# Minibinder design against a Paenibacillus creatininase family protein

The target is a creatininase family protein from Paenibacillus, possibly a single domain of it. Its binding site centers on a β-strand, with helices and loops on either side.

Target sequence: MSWKAFAGSVIRNIVLLNAHDANMGPARTAAEHVTGTYPDASFLLINWWQMASVEFTQRMGLFQGTAGRGHGGPYEMSAVKAFRPEMVTVQDSDLEFDAGPPLSPVPYVLVEGTPQGWHGYTGRIRQCSLEAGQIIVEEASRNMNLLIQEWLARRTDKKKE

Starting binder, 77 residues: MKKKEELFVKDMLAPFAKYLAKIDGDFALILFGDPKDSDSDDDDIPVYAAVFRNGKVEPRYIDSEDDIEEVLEELIS

Modelled complex:
């Protein structure tokens, strides 16, 4: 089945929802190339983990005052547990590592190689819980909905111009 | 769609669909997953898609892809 048959009609408004940090570079490049050919297309690129803020999760008391962030940390694994609880197993023997504080409250992109001695996950993984995950997913879903609504409203206004 | 991948699409999209289906407007959502979640050994990226139209969502797994641009170009062309 072709992509056009799947969509049923021409669609020019596309959300690119990213579940893995390494995909965002290629996805952005692909979207930029495609809009060069089809200038009426619009791509909204979203990293799911950014849809609930650190301020929100701290205000909700989810990770005992920490951000809970980091690759495979309790923030991300709690959200995975809300979707697929069987995919998340935290053993009592797991070592907990703290990612430390962010460099700055302002946004940035830091790209580094894998640290020596890193176990493949970051943060206090034992703080992972189904309850935290449900709260995170609900907040992320709410913010994503608001973002997409505003984007689509602007797309409709542009067509009228 | 493979049984494992069907469950992932349903479970990943179901919470978002609850909110997203209320949106006034038609759009497609493409989810790019972690290569580790694919059954493929090729480092292909699992791609999941849904069309949101008239308050409904039609989810579909689109098998592993090694070229995100081809997926987008086919969808938009």
């Amino acid at each position: 089945m072709s992509w056009k048959a799947f969509a049923g009609s021409v669609i020019r408004n596309i959300v690119l929802l990213n579940a893995h940090d390494a995909n965002m570079g290629p996805a952005r490049t692909a979207a930029e190339h495609v809009t060069g050919t089809y200038p009426d297309a619009s791509f909204l690129l979203i990293n799911w983990w950014q849809m609930a803020s650190v301020e929100f999760t701290q205000r909700m008391g989810l990770f005992q005052g920490t951000a809970g962030r980091g690759h495979g940390g309790p923030y991300e694994m709690s959200a995975v547990k809300a979707f697929r609880p069987e995919m998340v197993t935290v053993q009592d023997s797991d070592l907990e590592f703290d990612a430390g504080p962010p460099l700055s409250p302002v946004p940035y992109v830091l790209v580094e190689g894998t640290p020596q001695g890193w176990h493949g996950y970051t943060g206090r993984i034992r703080q992972c819980s189904l309850e935290a995950g449900q709260i995170i997913v609900e907040e992320a879903s709410r913010n994503m909905n608001l973002l997409i609504q505003e984007w689509l409203a602007r797309r409709t206004d542009k067509k009228k111009e | 769609m493979k049984k494992k991948e069907e469950l992932f699409v349903k479970d990943m999209l179901a919470p978002f669909a609850k909110y997203l289906a209320k949106i006034d407007g038609d759009f497609a959502l493409i989810l790019f997953g972690d290569p580790k979640d694919s059954d493929s050994d090729d480092d292909d990226i699992p791609v999941y898609a849904a069309v949101f139209r008239n308050g409904k969502v039609e989810p579909r797994y689109i098998d592993s892809e090694d070229d995100i641009e081809e997926v987008l170009e086919e969808l938009i062309s």

All structures and effects here are computational predictions, unconfirmed by experiment.

At the start, binder strand 1 pairs with the target strand from Asn13 to Leu17. Binder helix 1 lies against target Phe83 and Val137 to Asn145, while helix 2 covers target Pro26 to Phe43. Each trial modifies the best design so far, called the parent sequence, and only improvements are carried forward.

## The binder's sheet and its surroundings

Trial 1. The binder bearing D34M, R53L and E58P is predicted to perform like the parent sequence. Binder Met34 touches target His20, as aspartate does. Leu53 trades a hydrogen bond to the backbone of target Ala7 for nonpolar contact with Ala7 and Ile11, and Pro58 gives up a marginal contact with target Phe6.

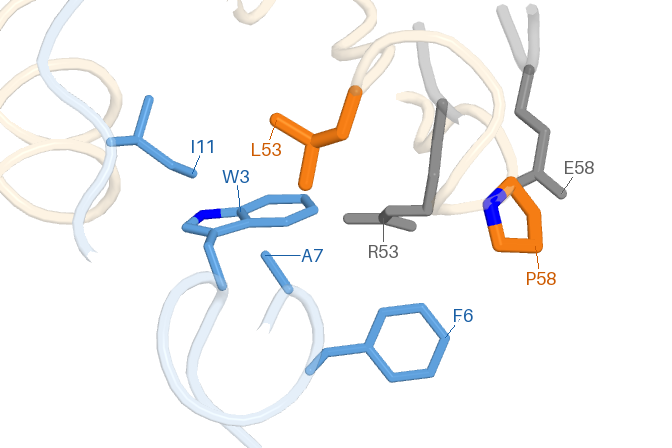
R53L and E58P near target Trp3, Phe6, Ala7 and Ile11, with the old binder overlaid on the new pose, old side chains gray, new ones orange and target residues blue. Dashes in these pictures mark polar contacts in a single prediction; some don't hold up in repeat predictions, and the text doesn't count them.

Trial 2. The predicted effect of P15F, I30V and I76L on binding is favorable, and all three enter the parent sequence. Binder Phe15 meets the same target residues as proline, Phe83 and Val137, but offers a larger nonpolar face and may steady helix 1. Val30 keeps the strand pairing while losing target Ile14. Leu76 loses target Val34 but stays among Arg12, Ile14, Tyr38 and Ala41. No single substitution can be credited.

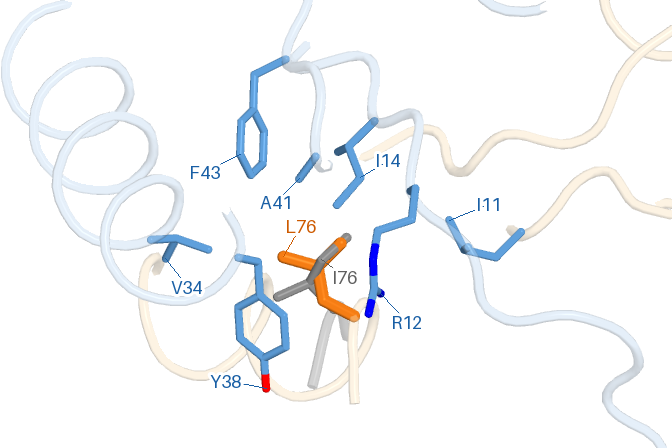
I76L among target Arg12, Ile14, Val34, Tyr38, Ala41 and Phe43.

Trial 3. For L31F with V47I, the computed result is tighter binding, so both are kept. In strand 1, binder Phe31 retains leucine's contact with target Leu17 and also reaches Ala19, plausibly covering more nonpolar surface. Binder position 47 has no consistent target contact before or after, so any contribution is probably indirect.

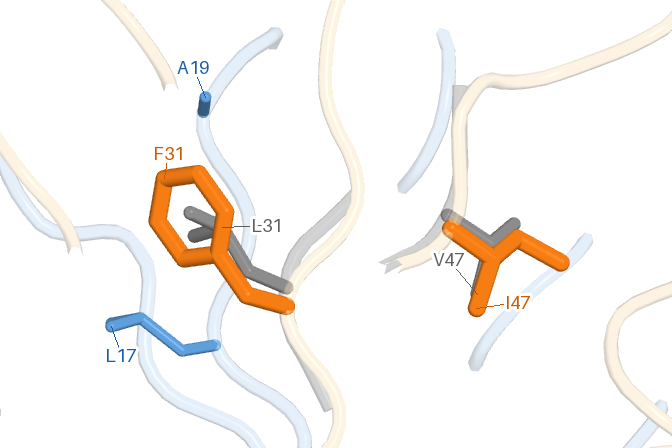
L31F and V47I, shown with target Leu17 and Ala19.

Trial 4. The variant with Y19H and F32L is predicted to be affinity-enhancing and becomes the parent sequence. Binder His19 only grazes target Ser141 and Asn145, which tyrosine engages more fully. Leu32 keeps the backbone hydrogen bonds to target Leu17 and Ala19 and the contact with Asn23, but loses Leu16, Asn18 and Ala27. These reduced contacts do not explain the gain.

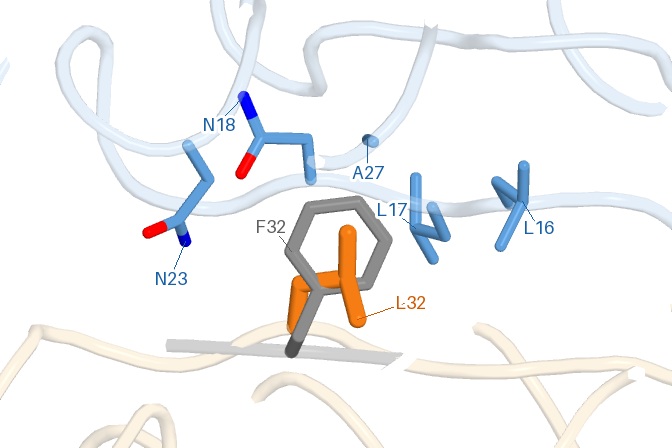
F32L beside target Leu16, Leu17, Asn18, Asn23 and Ala27.

## The flanks of the paired strand

Trial 5. The binder bearing L7W, I45V and L76K is predicted to fall far below the parent sequence. Binder Trp7 adds target Met87 to its Arg84 contact, and Val45 still touches target Asn23. At the end of helix 2, Lys76 loses target Ile14, Phe43 and the backbone hydrogen bond to Arg12. It also places a positive charge near that arginine, making it the likeliest cause.

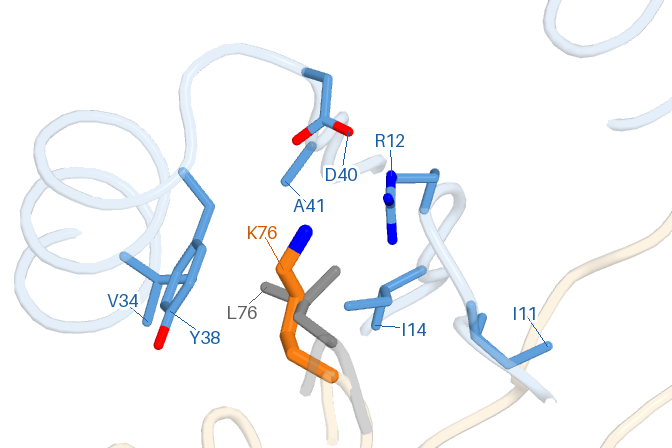
L76K near target Arg12, Ile14, Val34, Tyr38 and Ala41.

Trial 6. F27W with N54D has essentially no predicted effect on binding. Binder Trp27 keeps phenylalanine's contacts with target Asn13, Val15 and Leu152 and adds Ile148, suggesting room for either ring. Binder loop position 54 has no lasting target contact in either form.

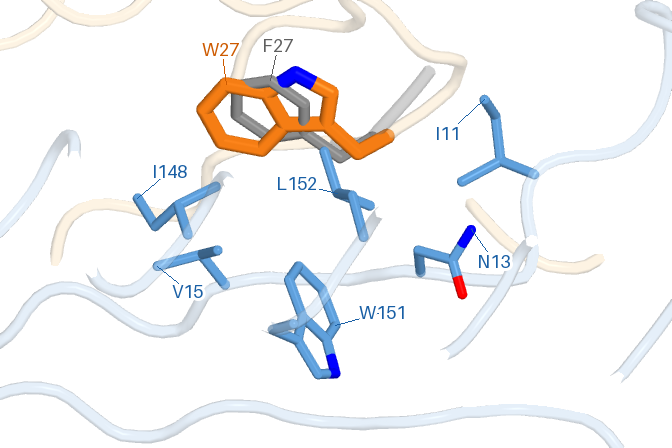
F27W beside target Asn13, Val15, Ile148 and Leu152.

Trial 7. Computed binding is about unaltered for F8L, F16V and D34I. Binder Leu8 keeps target Val80, Phe83 and Met87 and adds Arg84. Val16 retains only target Leu17, giving up Trp48, Ala140, Ser141 and Met144, while Ile34 merely brushes target Ala19 and His20. The large ring at position 16 seems less important than its contacts imply.

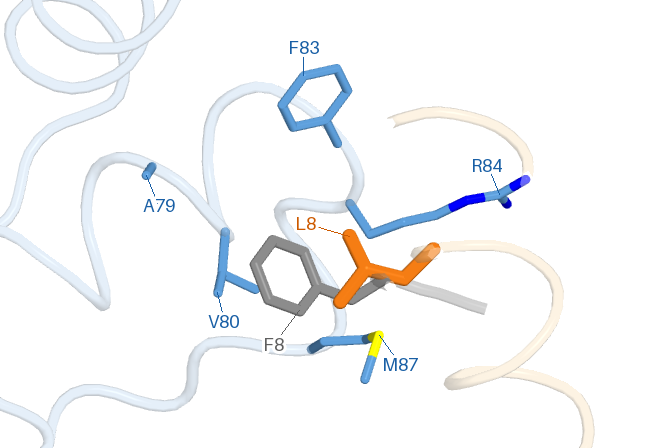
F8L against target Val80, Phe83, Arg84 and Met87.

Trial 8. The variant with E5L, D11F and L32R is predicted to be strongly affinity-lowering. Binder Leu5 loses a faint contact with target Met87. Phe11 touches target Ala79 and Phe83 but cannot form aspartate's salt bridge with Arg84. Arg32 makes a backbone hydrogen bond to target Asn23 but loses those to Leu17 and Ala19. Frayed strand pairing, the missing salt bridge or both could be responsible.

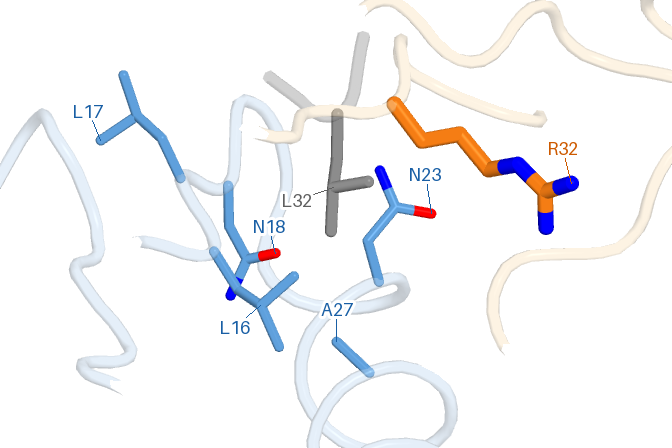
L32R near target Leu17, Asn18, Asn23 and Ala27.

## Helix contacts and the Arg12 loop

Trial 9. The binder bearing L20M, I68D and S77V is predicted to underperform the parent sequence. Binder Met20 preserves leucine's contacts with target Met144 and Ile148. Val77 shifts a light contact from target Tyr38 to Phe6 and Arg12. In helix 2, Asp68 largely withdraws from target Pro26, Ala27 and Ala30, a nonpolar patch that probably suits isoleucine better than a carboxylate.

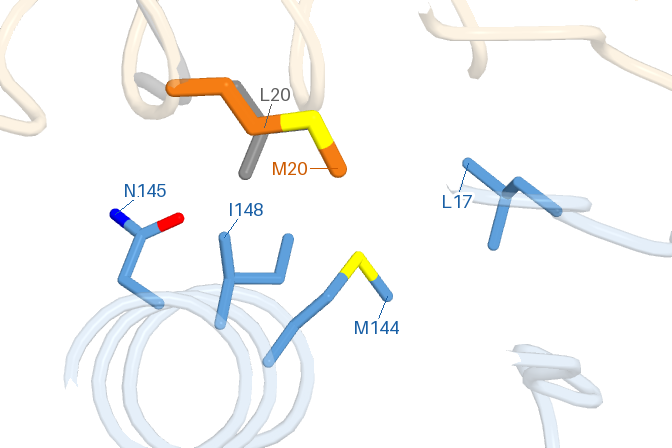
L20M beside target Leu17, Met144, Asn145 and Ile148.

Trial 10. The predicted effect of E5L with L76Y is unfavorable. Binder Leu5 now rests against target Met87. Tyr76 keeps leucine's neighbors, adds target Val34 and hydrogen-bonds to the Arg12 backbone. The contacts give no clear reason for the decline, though the larger, more polar side chain may fit less comfortably.

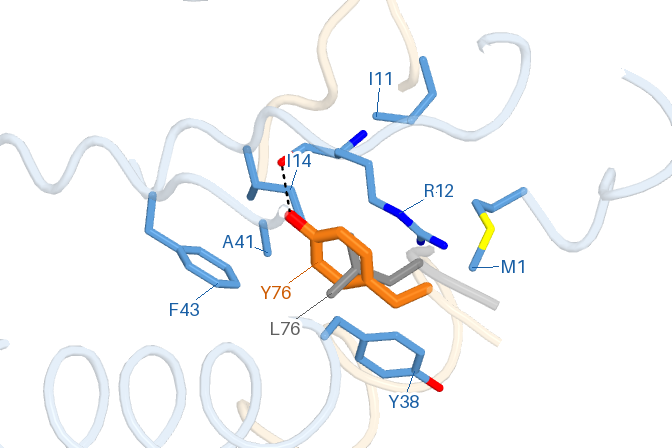
L76Y among target Arg12, Ile14, Tyr38, Ala41 and Phe43.

Trial 11. For H19R with A28Y, computed binding stays about the same. Binder Arg19 replaces histidine's light contacts with a salt bridge to target Glu138 and a backbone hydrogen bond to Asn145. Tyr28 keeps the pairing with target Asn13 and Val15 and adds Ile11 and Ile14. Binder Val51 loses target Ile11, so some of the gain may simply be an exchange.

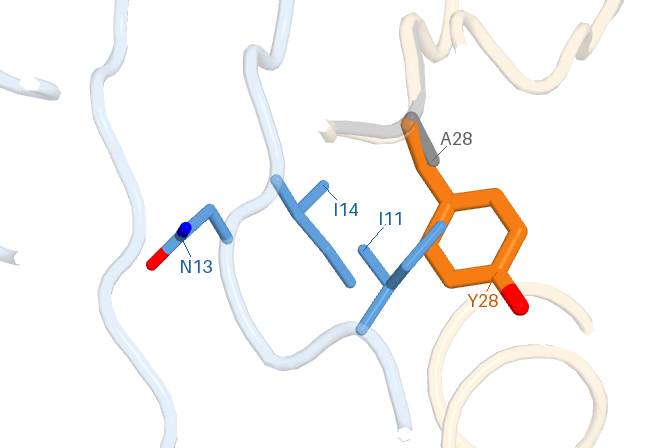
A28Y beside target Ile11, Asn13 and Ile14.

Trial 12. The variant with E5N, V9S and I62S is predicted to be affinity-preserving. Binder Asn5 drops the faint contact with target Met87, Ser9 comes just within reach of target Phe83 and Arg84, and position 62 remains clear of the target. All three appear peripheral.

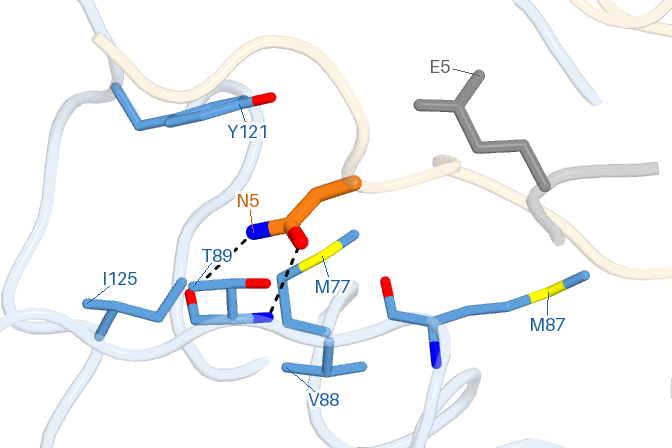
E5N near target Met87, Val88 and Thr89, with the old binder overlaid on the new pose.

Trial 13. The binder bearing L76Y and S77V is predicted to do worse than the parent sequence. Here binder Tyr76 hydrogen-bonds to target Arg12 and Asp40 but loses Ile14 and Phe43, while Val77 skims target Val10 and Ile11 instead of Tyr38. Tyrosine at 76 accompanies a decline with two different partners, which suggests a poor fit without isolating it.

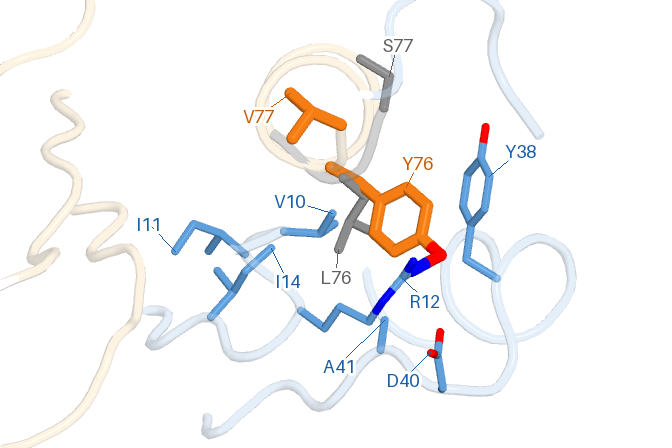
L76Y and S77V near target Val10, Ile11, Arg12, Tyr38 and Asp40.

## Side chains bordering the central strand

Trial 14. The predicted effect of E5Q with A28N is neutral. Like glutamate, binder Gln5 scarcely reaches target Met87. Asn28 keeps the strand pairing, touches target Ile11 and Ile14, and adds hydrogen bonds to the backbone of Ile11 and Asn13. With alanine, tyrosine and asparagine all accepted, position 28 seems to act mainly through its backbone.

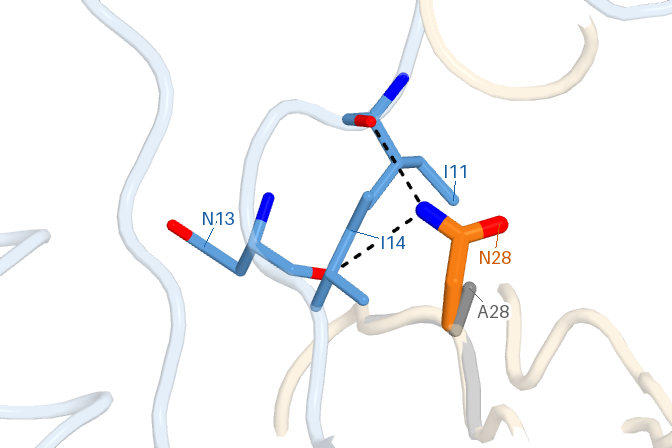
A28N beside target Ile11, Asn13 and Ile14.

Trial 15. Computed binding changes little with F16S, F31M and D34Y. Binder Ser16 abandons most of phenylalanine's contacts, only brushing target Leu17 and Met144. Met31 covers target Leu17 and Ala19 as phenylalanine does, and Tyr34 adds target Ala19 to His20. Position 16 again appears tolerant, although the accompanying substitutions could mask a cost.

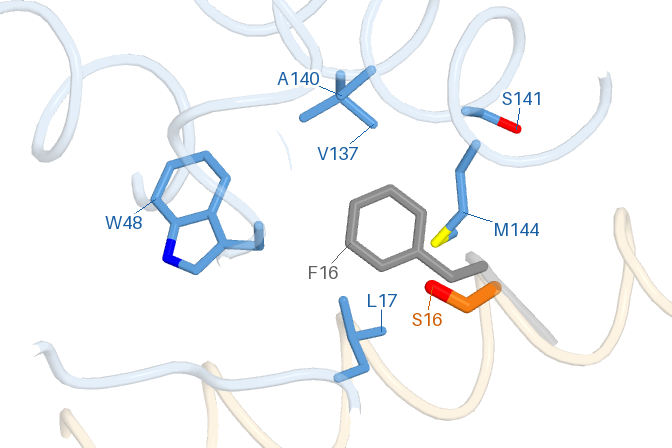
F16S facing target Leu17, Trp48, Ala140, Ser141 and Met144.

Trial 16. The variant with K4M and L72T is predicted to retain about the same affinity. Binder Met4 adds target Glu86 to its Met87 contact. Thr72 keeps target Phe43 but loses Ile14, Ala30 and Val34. New contacts from binder Ile68 to target Leu16 and from binder Glu73 to target Val34 may compensate.

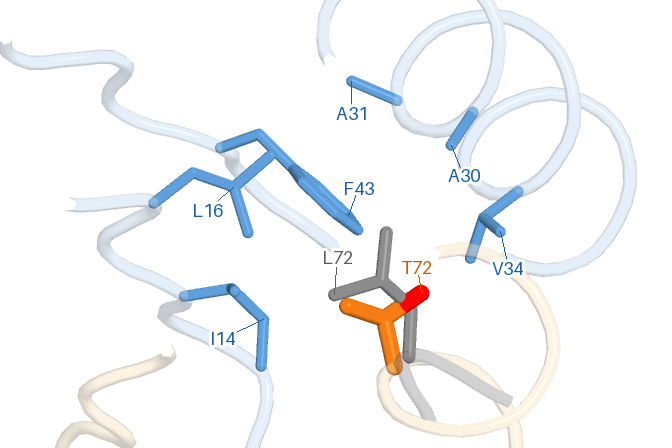
L72T among target Ile14, Leu16, Ala30, Val34 and Phe43.

## The assembled interface

The best design comes from trial 4 and carries P15F, Y19H, I30V, L31F, F32L, V47I and I76L. It is predicted to bind far better than the starting binder, with a confidently modelled interface.

Final sequence: MKKKEELFVKDMLAFFAKHLAKIDGDFALVFLGDPKDSDSDDDDIPIYAAVFRNGKVEPRYIDSEDDIEEVLEELLS

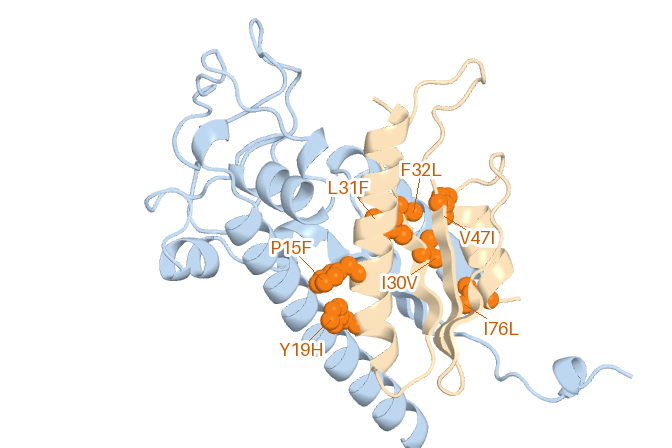
The whole final complex, with the target pale blue, the binder pale orange and side chains that differ from the start as orange spheres.

## What this target wants from a binder

The predictions favor intact backbone pairing from binder positions 28, 30 and 32 to target Asn13, Val15, Leu17 and Ala19. Position 28 accepts varied side chains, while 27 suits an aromatic ring, 30 a small branched residue, 31 phenylalanine or methionine, and 32 leucine.

On one flank, they favor binder Phe15 against target Phe83 and Val137, with binder Asp11 pairing with target Arg84. On the other, they favor aliphatic side chains: binder Ile68 on the patch from target Pro26 to Ala30, and binder Leu76 between target Arg12, Ile14 and Phe43.

The substitutions to avoid, each seen only in combination, are lysine or tyrosine at binder position 76, arginine at 32, aspartate at 68 and phenylalanine at 11. Leucine at 5 and valine at 77 also occur only in variants predicted to bind more weakly. Binder positions 16, 34 and 72 appear permissive, and extra contacts at 19, 27 or 28 bring no clear predicted gain.